# Shaping a minibinder against the XPD helicase

The starting design is a 94-residue minibinder with helices, loops and a strand, and it has no reliably modelled position on its target. That target is the ATP-binding domain of XPD, a helicase subunit of general transcription and DNA repair factor IIH, from Cricetulus griseus. Every structure and binding outcome here is a computed prediction, not a measurement.

Target sequence: GLLVYFPYDYIYPEQFSYMLELKRTLDAKGHGVLEMPSGTGKTVSLLALIVAYQRAFPLEVTKLIYCSRTVPEIEKVIEELRKLLSFYEQQEGEKLPFLGLALSSRKNLCIHPEVTPLRFGKDVDGKCHSLTASYVRAQYQQDASLPHCRFYEEFDAHGRQVPLPAGIYNLDDLKALGQRQGWCPYFLARYSILHANVVVYSYHYLLDPKIADLVSKELARKAVVVFDEAHNIDNVCIDSMSVNLTRRTLDRCQSNLDTLQKTVLRIKETDEQRLRD

Starting binder: HDAAQDAYLARLSSRGGSGSSRIEIRDFDDEEEQRAFYRLLRAAAELEVPLGRIEDAQDARDAIRAFVRADDGDDLSLEERRAFLQDAIDRYRR

Structure prediction before any mutation:
């Protein structure tokens, strides 16, 4: 069996059963569709089991990638993770070497004073690109009066070398750290994915080619990917920016609940399994 | 939707406070043992008996069966149920 710390005095049978099914899925190194009604402690149960599993079998699971739909949902997952880790630290008497972070769009993470007033995410992305593109940076090096993002430049020059300290970082924590260090919180978070034990981000990032590439690399390292409320994936695919990478990817996401299985197989991190019984 | 299930989670949220539990996630030998254990979990939450550290033991399995038999009886008071449940949980903690 697997010993699990749970951050409450009581564990309902539904929560126990959910954790047991999750353990079976992880033991089989496969894919699962786990159903539990909203409001039944699904997040707590999932985090408790996966953190315990990761600590017991660190070579089998190195990272949890939790996909959620909205920023409030991301914040809730981060707070549950904090609560869980505080109990581990009380129990162990020392701070755990554990990095958890929220990742979101530039709109939610940017601290640049000319970018943050923009109302729409695509405008934020566009302005950020106009300040950080490689050709823009080359021009800036020749003419220091040209527009640029000093937070990105400082991070690129110095921030990549400094590991993010262990801890749990929500979006505000990342922005505060970026403000103090002079580093872009968005790129700080993006580079920290490599070292994170838990990353929580929105479905919108799954469709970004740069983020999808990062996720693919991390899944080669024995990661577990969780899609909360998976029925929302079709909306994300349709609402994705003008990136129409392939119709096959979209069709597979829509044609079968098992479409997620093929995406995970493309990432090559777990043994395949036949569909549930 | 089950209002009873929502009520369980509301009670968990309002009662949980600073406590924590440790439990072994495992398969059960048979369905009877599983059903008895799940009844213990639900009763502990209803009767506000903290789980603490739960580990499987033969004495605990016997205590669970005794709890289920006592709980099926109609004559137990709330305090008798708590006492019986506390004894079963204490055996698990060993």
């Amino acid at each position: 069996g697997l010993l699990v710390y749970f951050p409450y005095d009581y564990i309902y049978p539904e929560q126990f059963s959910y954790m047991l099914e999750l353990k079976r899925t992880l033991d089989a190194k496969g894919h699962g569709v786990l159903e539990m009604p909203s409001g039944t402690g699904k997040t707590v149960s999932l985090l408790a089991l996966i953190v315990a599993y990761q600590r017991a079998f660190p070579l089998e699971v190195t990272k949890l990638i939790y996909c959620s739909r909205t920023v409030p949902e991301i914040e809730k997952v981060i707070e549950e993770l904090r609560k869980l880790l505080s109990f581990y630290e009380q129990q162990e008497g020392e701070k755990l070497p554990f990095l958890g972070l929220a990742l979101s769009s530039r709109k939610n993470l940017c601290i640049h004073p000319e970018v943050t007033p923009l109302r729409f995410g695509k405008d934020v992305d566009g302005k950020c690109h106009s300040l950080t593109a490689s050709y823009v940076r080359a021009q800036y090096q020749q003419d220091a009066s040209l527009p640029h993002c000093r937070f990105y430049e400082e991070f690129d020059a110095h921030g990549r070398q400094v590991p993010l300290p262990a801890g749990i970082y929500n979006l505000d924590d990342l922005k505060a750290l970026g403000q103090r260090q002079g580093w872009c919180p968005y790129f700080l978070a993006r580079y920290s994915i490599l070292h994170a034990n838990v990353v929580v981000y929105s479905y919108h990032y799954l469709l970004d080619p740069k983020i999808a590439d990062l996720v693919s690399k991390e899944l080669a390292r024995k990661a577990v990917v969780v899609f909360d409320e998976a029925h929302n994936i079709d909306n994300v695919c349709i609402d994705s920016m003008s990136v129409n990478l392939t119709r096959r990817t979209l069709d597979r996401c829509q044609s079968n609940l098992d479409t997620l299985q093929k995406t995970v197989l493309r990432i090559k991190e777990t043994d395949e399994q036949r569909l549930r019984d | 939707h089950d209002a009873a299930q929502d009520a369980y989670l509301a009670r968990l949220s309002s009662r949980g406070g600073s406590g924590s539990s440790r439990i072994e996630i495992r398969d059960f030998d048979d369905e009877e043992e599983q059903r008895a254990f799940y009844r213990l979990l639900r009763a502990a939450a209803e009767l506000e008996v903290p789980l603490g550290r739960i580990e499987d033991a033969q004495d605990a399995r016997d205590a669970i069966r005794a709890f289920v038999r006592a709980d099926d009886g109609d004559d137990l008071s709330l305090e008798e149920r708590r006492a019986f449940l506390q004894d079963a949980i204490d055996r698990y903690r060993r």

Each step mutates the parent sequence, meaning the best binder design so far.

## The binder's first helix and a loop

Step 1. For L9Q in the first helix with E48M in a loop, predicted binding to the target is lower. One mutation makes a hydrophobic side chain polar, and the other removes a negative charge. Neither design has a dependable placement, so contacts cannot explain the result. The parent stays.

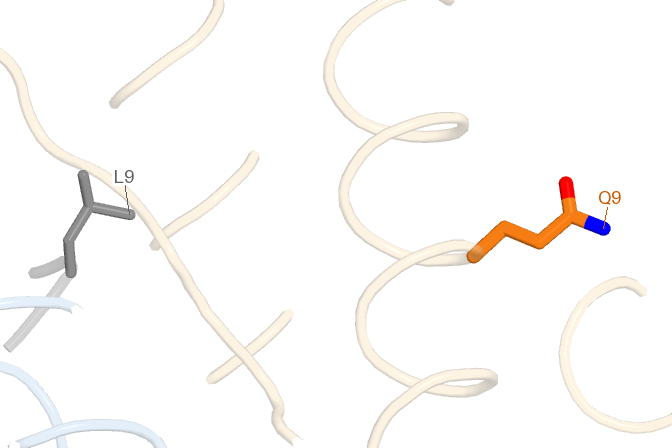
L9Q, with the old binder laid onto the new pose and no target residue close enough to draw; close-ups show old side chains in gray, new ones in orange and target residues in blue. In every panel, a dashed line is a polar contact in that particular model; only those that persist from model to model count as bonds in the text.

Step 2. The E48F and P50L variant, built from the parent sequence, is predicted to be the weaker binder. The loop gains hydrophobic bulk and loses the backbone restraint of proline. It may become less ordered, but there is no trustworthy interface to inspect. Both mutations are dropped.

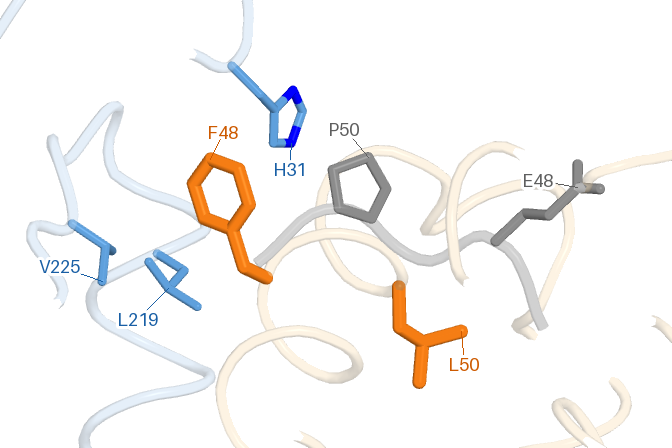
E48F and P50L, with the old binder laid onto the new pose, near target H31, L219 and V225.

## The binder's strand and third helix

Step 3. The predicted effect of I23V and I25A on binding is a reduction. Both shorten hydrophobic side chains in the strand, and alanine generally favors strands less than isoleucine does. The complex remains unresolved, so any cause is a guess. The parent is kept.

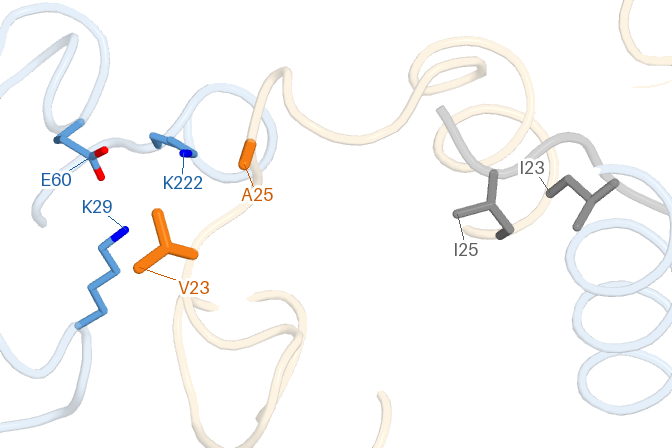
I23V and I25A, with the old binder laid onto the new pose, near target K29, E60 and K222.

Step 4. With I23A and E24K, the modelled complex seems more loosely bound. This pair trims one strand residue and reverses its neighbor's charge. Again there are no reliable contacts to interpret, and neither mutation is retained.

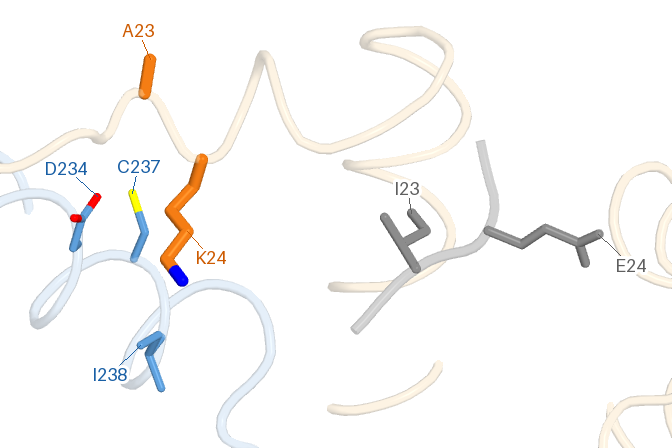
I23A and E24K, with the old binder laid onto the new pose, near target D234, C237 and I238.

Step 5. For E24Y in the strand and A57L in the third helix, the computed call is far better. The binder now takes a defined position, with Y24 lying against target G1, L2 and L3, where an aromatic ring can cover nonpolar surface. Binder L57 makes no consistent target contact, though leucine could stabilize the helix or the binder's core. This step cannot separate the two contributions. Both mutations enter the parent sequence.

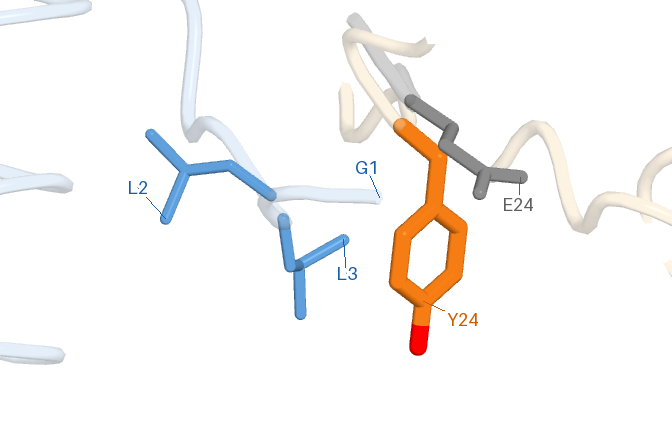
E24Y beside target G1, L2 and L3.

## The second helix, strand and loops

Step 6. For F37V with E48L, predicted binding is far lower. In the parent, F37 of the second helix rests against target F16, while loop residue E48 grazes target Y10. The variant cannot be placed reliably. Valine may be too short to replace the aromatic contact, although the loop's lost charge could also matter. The parent stands.

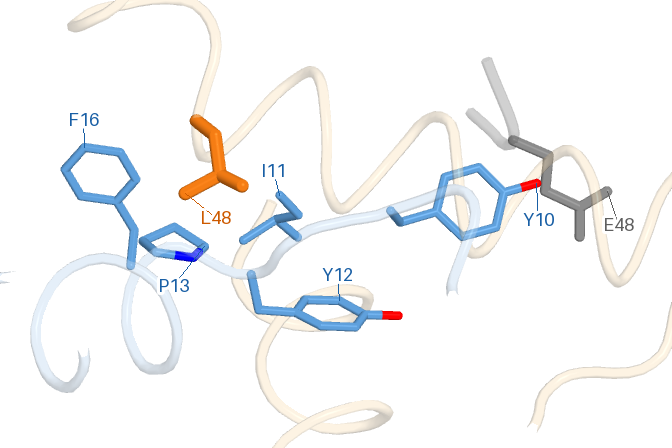
E48L, laid onto the earlier design's pose, with target Y10, I11, Y12, P13 and F16.

Step 7. The S21I and F28W variant is predicted to bind much more weakly than its parent. Binder S21, in the strand, forms backbone hydrogen bonds with target F6 and Y8, also bonds to the backbone of target Y8 and D9, and touches target I11. Binder F28, in a loop, meets target F16. Isoleucine lacks serine's hydroxyl and tryptophan needs more room than phenylalanine, so either could explain why the variant has no settled position. It is discarded.

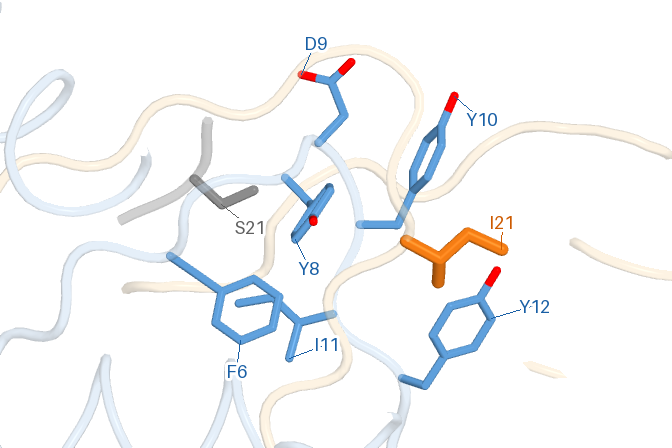
S21I, laid onto the earlier design's pose, with target F6 and Y8 through Y12.

Step 8. The computed effect of R22K and L51S on binding is a large reduction. In the parent, strand residue R22 lies across target L3 and Y5. Loop residue L51 pairs its backbone with target D9 and nestles against target Y10 and I11. Lysine keeps the charge but lacks arginine's flat end group, and serine gives up leucine's hydrophobic surface. Poorer packing plausibly accounts for the now uncertain placement, and the parent is unchanged.

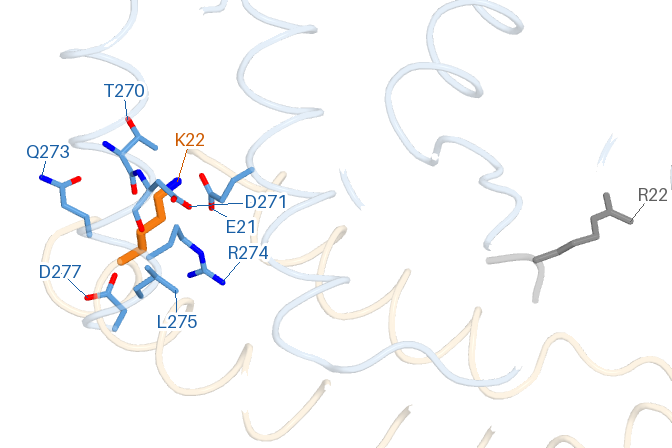
R22K, laid onto the earlier design's pose, with target residues including E21, T270, D271 and R274.

Step 9. With Q34Y and L41W, both in the second helix, the modelled complex seems far more loosely bound. Binder Q34 has no persistent target contact in the parent, whereas L41 fits against target P13 and F16. The variant loses its defined position. Tryptophan may overfill that space, but a contribution from Y34 cannot be excluded. Neither is kept.

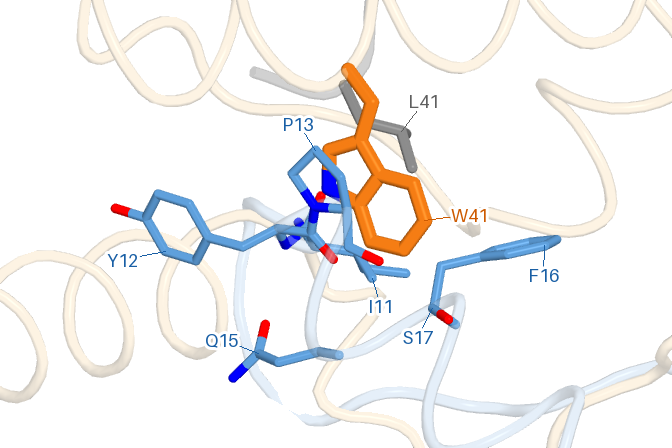
L41W, laid onto the earlier design's pose, with target residues including Y12, P13, F16 and S17.

Step 10. For the loop mutations D27I and E48S, expected binding is much lower. Binder D27 forms a salt bridge with target R24, which isoleucine cannot do, while binder E48 only brushes target Y10. The variant has no dependable placement. The lost charge pair is a reasonable suspect, though it is not tested alone, and the parent stays.

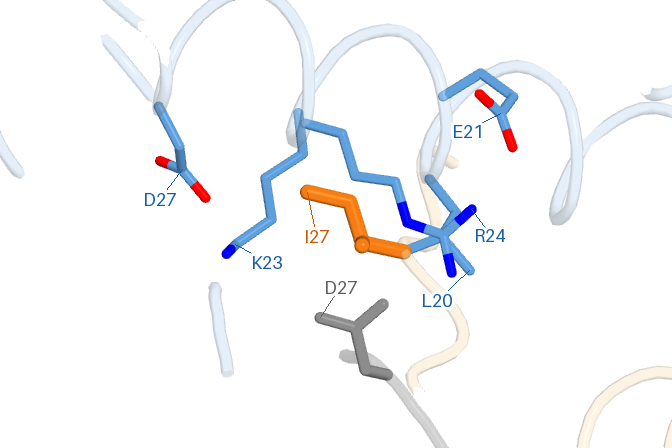
Binder D27I, laid onto the earlier design's pose, with target residues including L20, E21, K23 and R24.

## The N-termini and the paired strands

Step 11. For H1S with Y24E, the predicted call is better. At the binder's tip, a glancing contact with target E272 gives way to one with target S38. In the strand, E24 keeps tyrosine's packing against target G1 and L3, gives up L2, and adds a hydrogen bond to the backbone of G1. That polar contact may help, even as binder Q5 loses its hydrogen bond to target E14. Both mutations carry forward.

Position 24 is now back to its starting residue, so a defined complex does not require tyrosine there. This points to A57L as a contributor in step 5, although no variant isolates it.

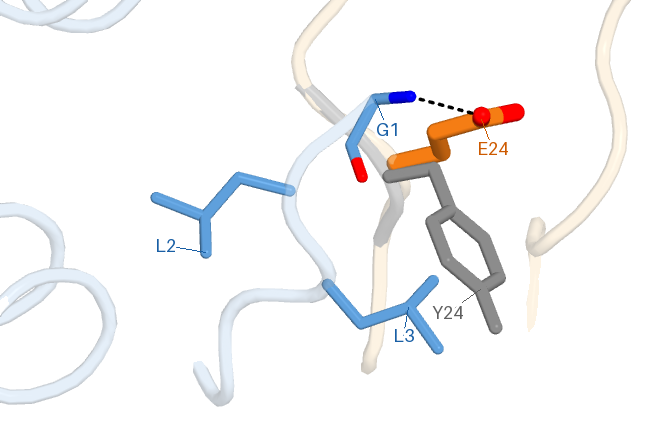
Y24E beside target G1, L2 and L3.

Step 12. The S1T and I23M variant, built from this new parent, is the weaker predicted binder. T1 skims target S38 just as serine does. M23 preserves the strand's backbone bond to target V4 and its packing against target I11 and F16, and also reaches target F6. Elsewhere, binder L12, L41 and Q58 gain contacts with target Y10, I11 and F16, respectively. However, binder S21 and L51 lose target I11, and binder E55 loses target L3.

Flexible methionine may support the strand less well than branched isoleucine, but the contacts give no clear explanation. New contacts alone do not guarantee a better design, and the parent is retained.

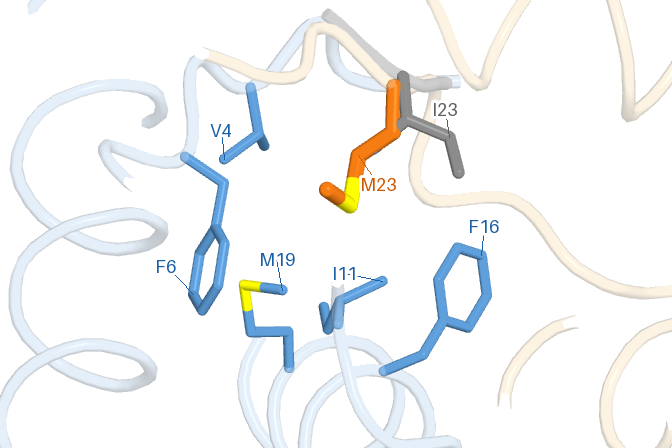
I23M among target V4, F6, I11, F16 and M19.

## The helical face and its flanking loops

Step 13. The predicted effect of L9Y and R42M on binding is an improvement. In the first helix, L9 rests against target Y8, whereas Y9 hydrogen-bonds to target E14 and lies against target E14, P37 and T40. In the second helix, M42 keeps arginine's contact with target P13 but forfeits its salt bridge to E14. Binder S21 also loses its bond to the backbone of target D9 and its contact with target I11.

Tyrosine's ring and hydroxyl may suit this partly polar patch, while methionine offers a nonpolar partner for proline. The credit belongs to the pair, and both join the parent sequence.

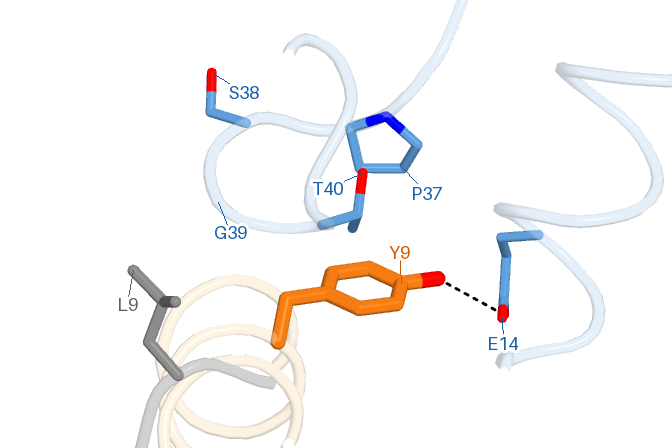
L9Y, with the old binder laid onto the new pose, beside target E14 and P37 through T40.

Step 14. With R26F and D27Q, the computed complex seems much more loosely bound. In the parent's loop, R26 makes only slight contact with target G1, F16 and L20, and D27 pairs with target R24. The variant has no reliable position and is dropped. Glutamine is polar but uncharged, so, like isoleucine in step 10, it cannot form the salt bridge. That fits a need for negative charge here, though F26 may also be harmful.

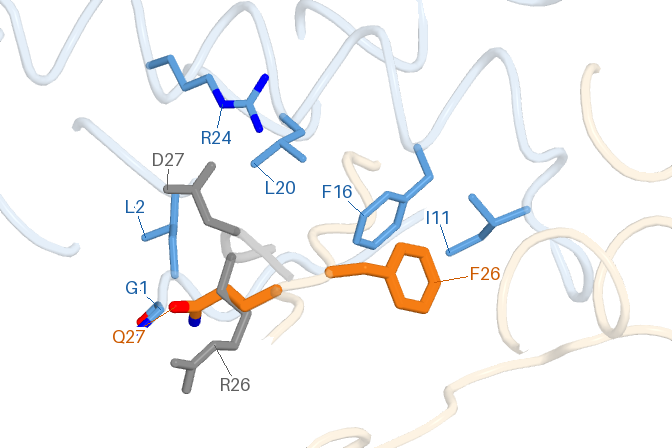
R26F and D27Q, laid onto the earlier design's pose, with target residues including G1, F16, L20 and R24.

Step 15. For A44I with E48D, the computed call is far worse. In the parent, A44 of the second helix just reaches target Y10, and loop residue E48 lies against the same tyrosine. The variant's placement is uncertain. Isoleucine may crowd the ring, while aspartate keeps the charge but may be too short for glutamate's role. Neither mutation is kept.

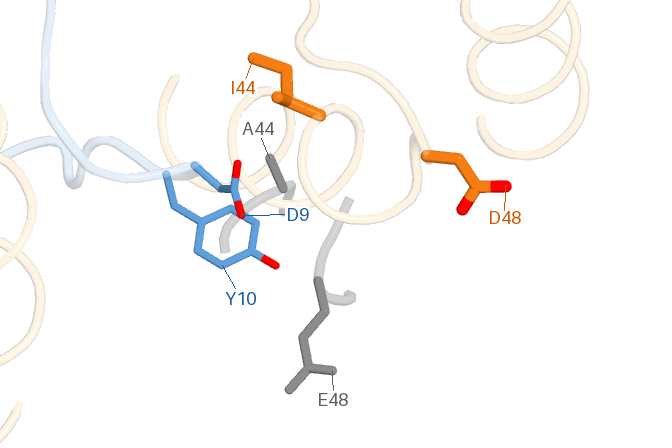
A44I and E48D, laid onto the earlier design's pose, with target D9 and Y10.

## The whole interface

The best design is the one from step 13, carrying H1S, L9Y, R42M and A57L. It ranks far above the start in predicted binding and has a confidently modelled interface.

Final binder: SDAAQDAYYARLSSRGGSGSSRIEIRDFDDEEEQRAFYRLLMAAAELEVPLGRIEDLQDARDAIRAFVRADDGDDLSLEERRAFLQDAIDRYRR

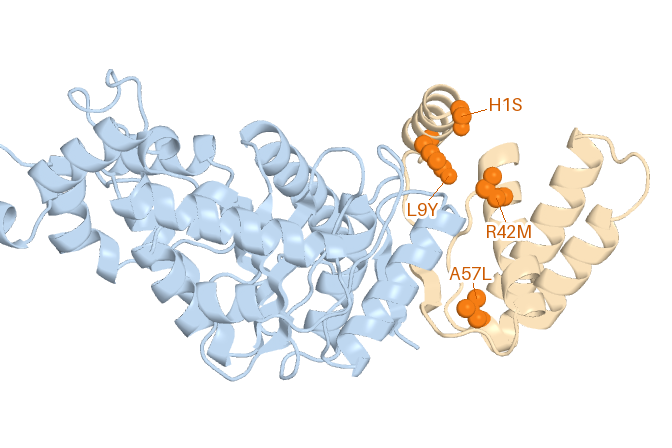
The final complex, with the target in pale blue, the binder in pale orange and side chains that differ from the start as orange spheres.

The predictions favor a binder that pairs its backbone with the target's N-terminal stretch. Binder S21, I23 and I25 bond along target L2, V4, F6 and Y8, while binder G16, S18, G19 and L51 hold the target loop at Y8 and D9. The favored strand has a small polar residue at 21, arginine at 22 and branched hydrophobic side chains at 23 and 25.

Beside this pairing, target F16 is the center of a hydrophobic cluster with binder I23, I25, F28, F37, Y38 and L41, and binder L51 covers target Y10 and I11. Around the edge, the predictions favor an acid at binder position 27 facing target R24, and glutamate at 48 beside target Y10. They also favor tyrosine at 9 near target E14 together with methionine at 42 on target P13. Leucine at 57 may help from within the binder.

The changes to avoid are shrinking or enlarging the hydrophobic cluster's side chains, neutralizing binder D27, adding bulk at binder positions 21 or 44, making L51 polar and replacing E48. Each warning comes from paired mutations, so it is an inference about what the predictions favor at that position.